Biochemist: The target is bacterial adenosylmethionine decarboxylase, an enzyme of polyamine synthesis, and the binder is a nanobody.

Target: MREKCRVETRRRQVVVRHLAAKLMGCPPTLLNDPDAVSSVLDRVTEVVQMTFLERVSHRFSPQGVSVVYLLAESHIAVHTWPECGMVDIEIVTCNPESDVMAGLQEAMRLFSASECDHRVWVFTHDY

Starting nanobody: QVQLQESGGGLVQAGGSLRLSCAASGSTGPFSIMGWYRQAPGKQRELVAHSFLNGKTRYADSVKGRFTISRDNAKNTVYLQMNSLKPEDTAVYYCNAVYYSRTSGFTDYWGQGTQVTVSS

Predicted structure:
Amino acid sequence: MREKCRVETRRRQVVVRHLAAKLMGCPPTLLNDPDAVSSVLDRVTEVVQMTFLERVSHRFSPQGVSVVYLLAESHIAVHTWPECGMVDIEIVTCNPESDVMAGLQEAMRLFSASECDHRVWVFTHDY
Amino acid sequence: QVQLQESGGGLVQAGGSLRLSCAASGSTGPFSIMGWYRQAPGKQRELVAHSFLNGKTRYADSVKGRFTISRDNAKNTVYLQMNSLKPEDTAVYYCNAVYYSRTSGFTDYWGQGTQVTVSS
Repeated sequence: MREKCRVETRRRQVVVRHLAAKLMGCPPTLLNDPDAVSSVLDRVTEVVQMTFLERVSHRFSPQGVSVVYLLAESHIAVHTWPECGMVDIEIVTCNPESDVMAGLQEAMRLFSASECDHRVWVFTHDY
Repeated sequence: QVQLQESGGGLVQAGGSLRLSCAASGSTGPFSIMGWYRQAPGKQRELVAHSFLNGKTRYADSVKGRFTISRDNAKNTVYLQMNSLKPEDTAVYYCNAVYYSRTSGFTDYWGQGTQVTVSS
């Protein structure tokens, strides 16, 4: 259990928030560049107030990029489809200070997305 | 150093129009994103509009159909045409520009803000 994920309450509790989104209408230029995608994730990580640990990235042939950030509070993952201007993003956090919707808005801004479809789930475990 | 210079704010009656301009100076450009934000007293800064390098735009719901963003990449300048102004549009309007480089990633630049006051 990560220290930042423990909320000090009378009841011990872990709360994990998941955001999944599909960004649409994104110009393809950044989507096929692993460095640009990582730069977006740097900014999203800052916005959601999470702490960077490690990253893994891969550029597919003929195009498309996946980047995953391992964070102290869980992770952020991005997968791109330059051919249809689509980005799949997932933000998972146990930090109650993480505003996952603000993270989504920053990703939309930097990827120049015109629309998105998203879902949020919250799982709670008492112990 | 990049500097953003805003102009065009002022006092206007409800139903009126204003046109804001923001010119970027310095050695950087073209910017991947140029846009406008606004902040009313006691409220958080909010998005008004983005203009993306590929010509696409995005607007806050509260201004759609009334405001139009445009940009001139040759002059590193962004404009906001504000029509059918309402008292609720009263705020300080801030210009924003975003530059991307492989070395430094994304960098935001902000103007000093220009006051727009819409009287009833």

Where is the site?

Structural biologist: It spans the target's helical residues around A36–R43 and Q105–L110, plus nearby loops and a strand. Numbering is sequential along each chain, with no antibody scheme. All structures and binding effects here are computed estimates, untested by experiment.

Biochemist: Each step modifies the best nanobody so far, the reference. What does F106→Y do in CDR3?

Structural biologist: F106 lies against the target's L30, S39, V40 and L110, and its backbone hydrogen-bonds to target R43. Predicted binding is far weaker, with no reliable pose. This largely greasy pocket may have no room for a hydroxyl.

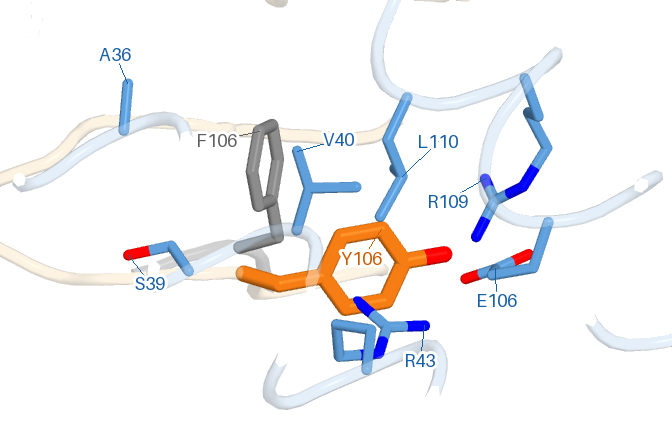
F106→Y overlaid on the reference pose near target V40, R43 and L110, with the old side chain gray, the new orange and target residues blue. Throughout, dashed lines are the polar contacts of just the one model drawn; some don't hold up in repeat predictions, and the text doesn't count them.

Biochemist: And G105→Q with F106→I?

Structural biologist: G105 only grazes target S39, beside F106's pocket. The pair scores far below the reference and cannot be placed confidently. Isoleucine may fill the pocket poorly, or glutamine may crowd the loop.

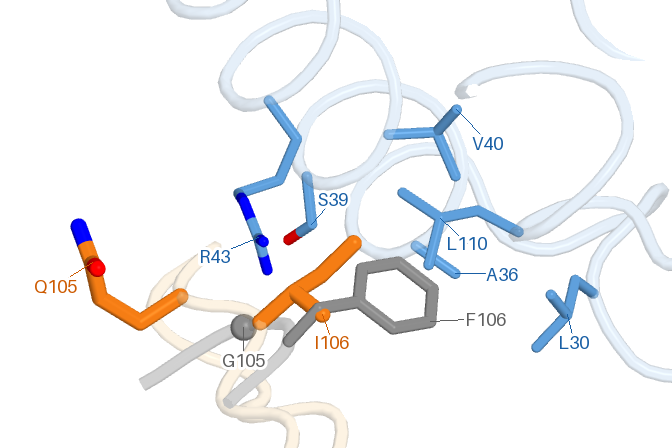
G105→Q and F106→I near target L30, S39, V40 and L110.

Biochemist: What about S32→H in CDR1?

Structural biologist: S32 has no consistent target contact. This variant is predicted to bind more tightly and becomes the reference. Histidine rests against target L30 and hydrogen-bonds to the backbone of target L110, apparently bridging a gap that serine cannot.

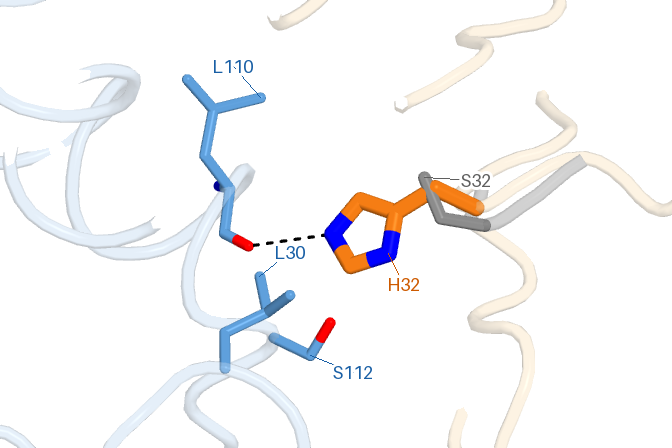
S32→H near target L30, L110 and S112.

Biochemist: How do F52→Y and Y100→F fare together?

Structural biologist: F52, in CDR2, touches target S112. Y100, in CDR3, covers target L30 and A36 and hydrogen-bonds to the latter's backbone. The pair underperforms badly in silico, leaving the pose uncertain. Losing Y100's hydroxyl could matter, but the swaps are confounded.

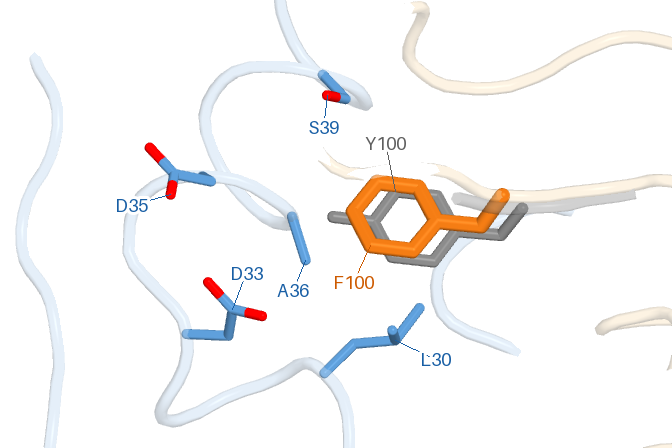
Y100→F near target L30, D33 and A36.

Biochemist: And Y100→S alone?

Structural biologist: That replaces the ring lying over target L30 and A36. Predicted binding is much weaker, and no dependable pose emerges. Serine has a hydroxyl, but probably lacks the reach and nonpolar surface.

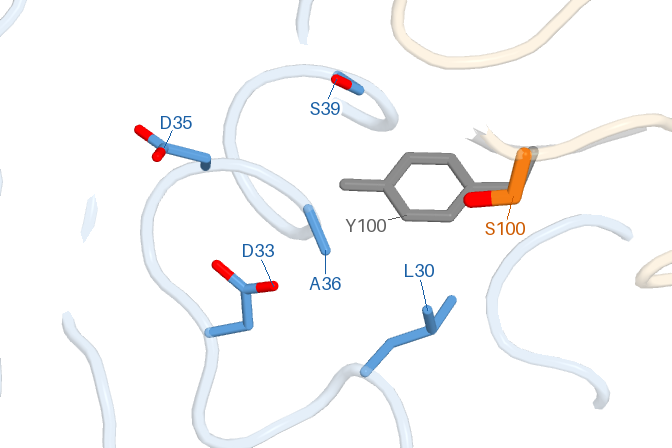
Y100→S near target L30, D35 and A36.

Biochemist: What about F52→Y with R58→Y, both in CDR2?

Structural biologist: F52 meets target S112, while R58 now just brushes target Q105 and A113. This design scores above the reference and replaces it. Y52 keeps the S112 contact and hydrogen-bonds to target R109's backbone, while Y58 finds no stable partner. Binder K56 gains hydrogen bonds to target S114 and the S112 backbone, though binder I33 leaves target L110. The added polar contacts may help, but neither swap can take sole credit. Tolerating Y52 here does cast suspicion on Y100→F in the earlier pair.

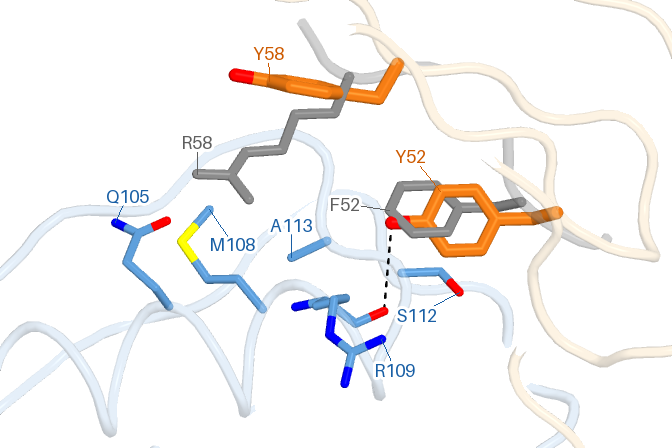
F52→Y and R58→Y near target Q105, R109, S112 and A113.

Biochemist: And R102→K with T107→I in CDR3?

Structural biologist: R102 forms salt bridges with target D33 and D35, and T107 skims target R43. Predicted binding is essentially unchanged, so the reference stays. Lysine keeps the bridges and isoleucine remains peripheral, suggesting either positive side chain suits this acidic patch.

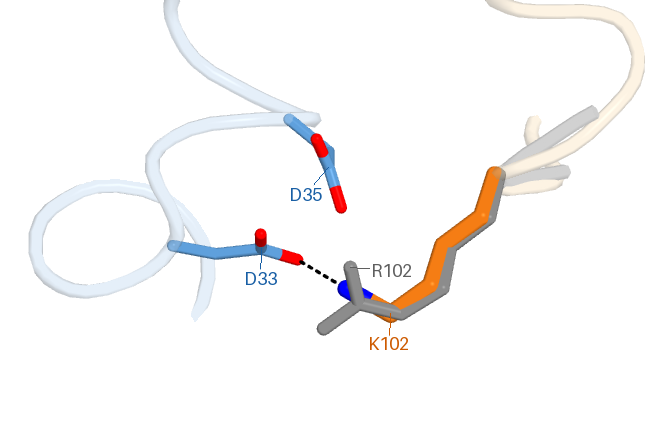
R102→K near target D33 and D35.

Biochemist: What does F106→V do?

Structural biologist: F106 sits among target L30, S39, V40, R43 and L110. With valine, the design is predicted to bind far more weakly and has no trustworthy pose. A short, branched side chain probably leaves much of the pocket empty.

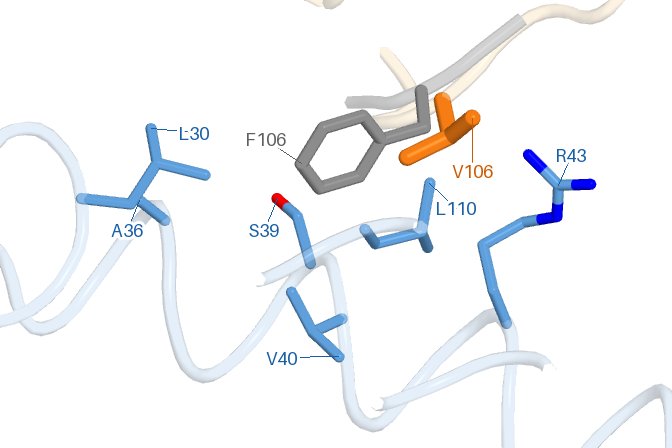
F106→V overlaid on the reference pose near target L30, V40 and L110.

Biochemist: And Y100→R?

Structural biologist: Y100 still contacts target L30 and A36. The variant scores well below the reference, with its placement unresolved. Although the target's D33 and D35 are close, a flexible, charged side chain seems a poor substitute for tyrosine on this nonpolar patch.

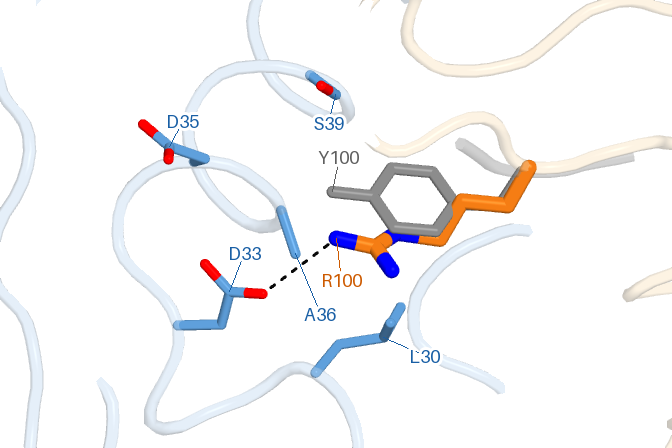
Y100→R near target L30, D33, D35 and A36.

Biochemist: What about I33→V in CDR1?

Structural biologist: I33 leans on target R109. Valine outperforms it in silico and is carried forward. The R109 contact survives, and other binder residues shift: framework L47 meets target Q105, Y58 meets target M108, and Y52 trades its hydrogen bond to target R109's backbone for one to A113's. Binder K56 loses its bonds to the backbone of target G25 and S112. Trimming a methyl group may let the surfaces settle together differently.

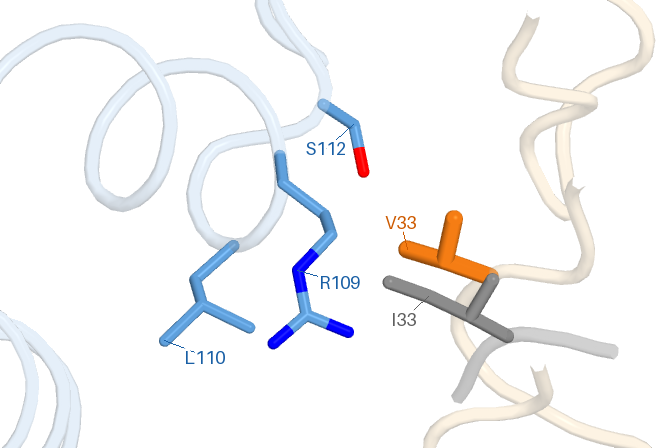
I33→V near target R109, L110 and S112.

Biochemist: And D108→Y in CDR3?

Structural biologist: D108 forms salt bridges with target R43 and R109. Predicted binding becomes far weaker. Tyrosine touches both arginines and hydrogen-bonds to target E106, and binder Y37 gains a bond to R109, but binder F106 loses its backbone bond to R43. The new contacts apparently cannot replace a negative charge between the arginines.

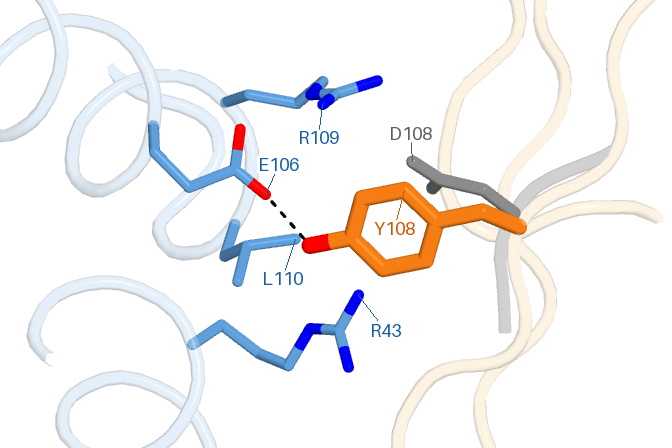
D108→Y near target R43, E106 and R109.

Biochemist: How does F106→L fare?

Structural biologist: The starting point is again the ring enclosed by target L30, V40, L110 and their neighbours. Leucine scores far below it and yields no convincing pose. Being hydrophobic seems insufficient without the ring's size and flatness.

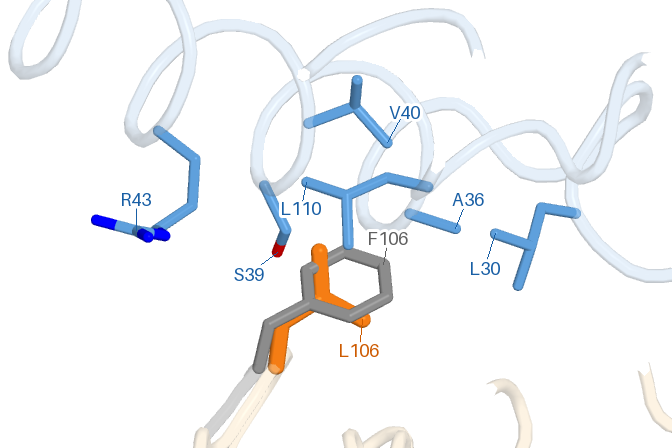
F106→L near target L30, V40, R43 and L110.

Biochemist: And V33→Q?

Structural biologist: V33 rests on target R109. The variant underperforms the reference by a wide margin in silico. Glutamine still touches R109, while binder L47 loses target Q105. These contacts hardly explain so large a drop, though a compact nonpolar residue may simply fit best.

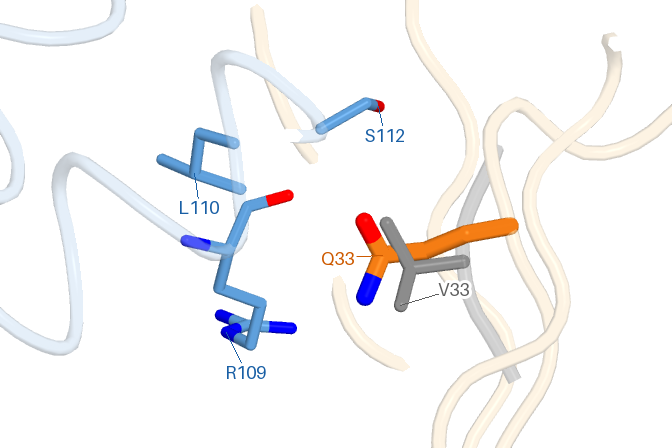
V33→Q near target R109, L110 and S112.

Biochemist: What about F106→S?

Structural biologist: This replaces the ring in the pocket by target V40 and L110. The design is predicted to bind much more weakly, with no settled pose. Small, polar serine presumably offers neither the bulk nor the hydrophobic surface.

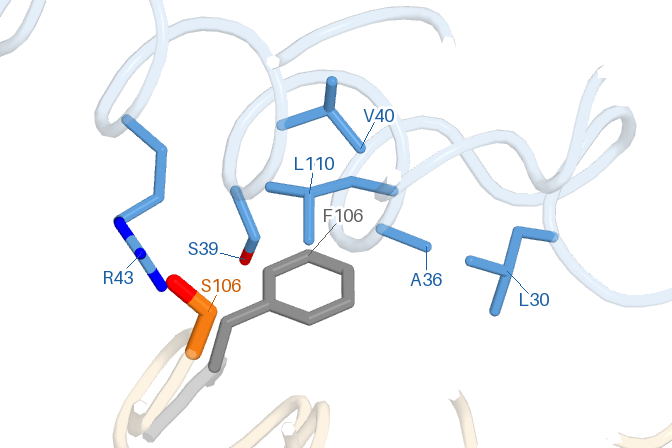
F106→S overlaid on the reference pose near target L30, V40 and L110.

Biochemist: And Y58→F?

Structural biologist: Y58 now lies against target M108 and S114. The variant scores about level with the reference, which is retained. Phenylalanine keeps M108 but loses S114, so the hydroxyl looks dispensable.

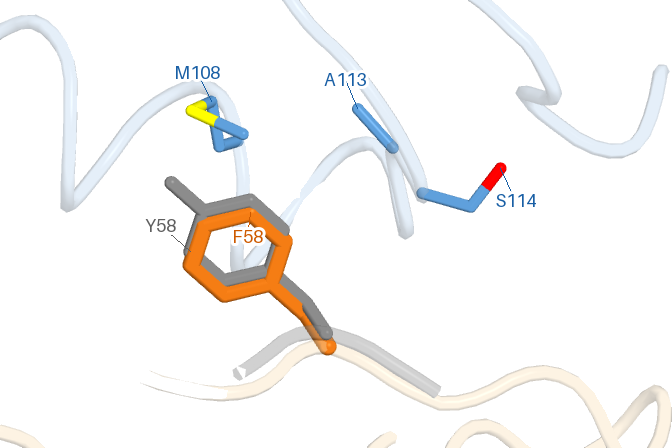
Y58→F near target M108, A113 and S114.

Biochemist: What does K56→W do in CDR2?

Structural biologist: K56 contacts target S114. With tryptophan, predicted binding is much weaker. The new ring finds no lasting contact, and binder V33 loses target R109. A bulky, rigid group may disturb the fit where slender lysine can adapt.

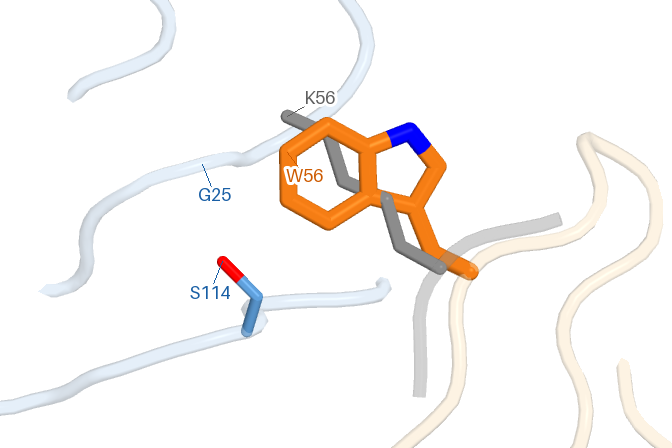
K56→W near target G25 and S114.

Biochemist: And N96→Y, at the base of CDR3?

Structural biologist: N96 hydrogen-bonds to target R109. The variant scores below the reference. Tyrosine keeps a bond to R109 and presses against it, while binder Y37 bonds to that arginine and binder H32 to target S112. However, binder D108 loses its R109 salt bridge, binder F106 its bond to target R43, and binder L47 its contact with target Q105. The larger residue probably disrupts more useful interactions than it adds.

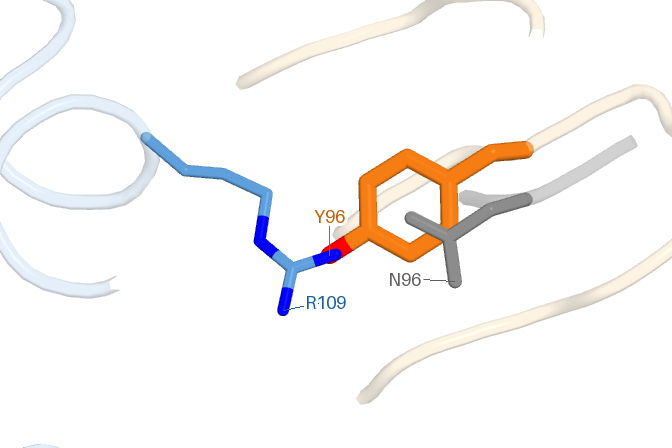
N96→Y near target R109.

Biochemist: What about Y52→G with F106→Y?

Structural biologist: Y52 lies against target R109, S112 and A113 and hydrogen-bonds to the target backbone at M108 and A113, while F106 fills its usual pocket. The pair is predicted to bind far more weakly and lacks a credible pose. F106→Y alone already scored far below an earlier reference, so the cost of removing Y52 is unclear.

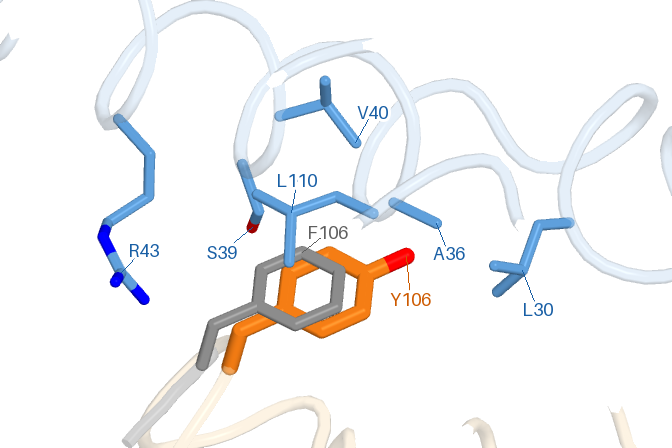
F106→Y near target L30, V40, R43 and L110.

Biochemist: Which design comes out best overall?

Structural biologist: The one carrying S32→H, I33→V, F52→Y and R58→Y. It scores far above the start, with a confidently predicted interface.

Final nanobody: QVQLQESGGGLVQAGGSLRLSCAASGSTGPFHVMGWYRQAPGKQRELVAHSYLNGKTYYADSVKGRFTISRDNAKNTVYLQMNSLKPEDTAVYYCNAVYYSRTSGFTDYWGQGTQVTVSS

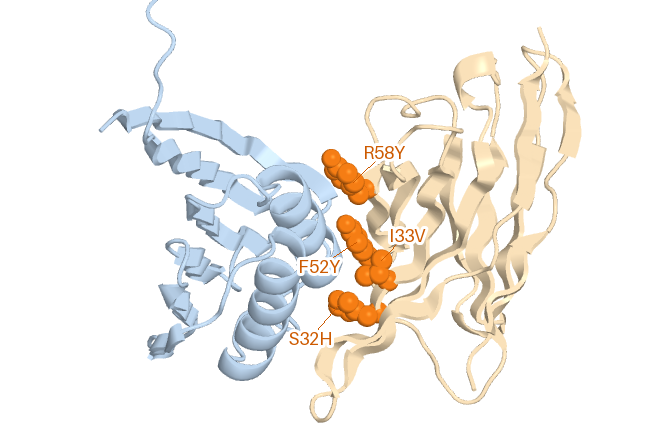
The final complex, with the target pale blue, the binder pale orange and side chains differing from the start as orange spheres.

Biochemist: So what does this target want from a binder?

Structural biologist: The predictions favor phenylalanine at binder position 106, in the pocket of target L30, V40 and L110, and tyrosine at 100, over target L30 and A36. They favor matched charges: aspartate at 108 between target R43 and R109, and arginine or lysine at 102 beside target D33 and D35.

Around that core, they favor the binder's H32 reaching target L110's backbone, compact V33 and N96 against target R109, Y52 bonding to the backbone at target M108 and A113, and either tyrosine or phenylalanine at 58 on target M108. They argue against replacing binder F106 or Y100, even conservatively, removing the charge at 108, putting glutamine at 33, or adding large rings at 56 or 96. Extra contacts appear to be poor compensation when a swap breaks the salt bridges.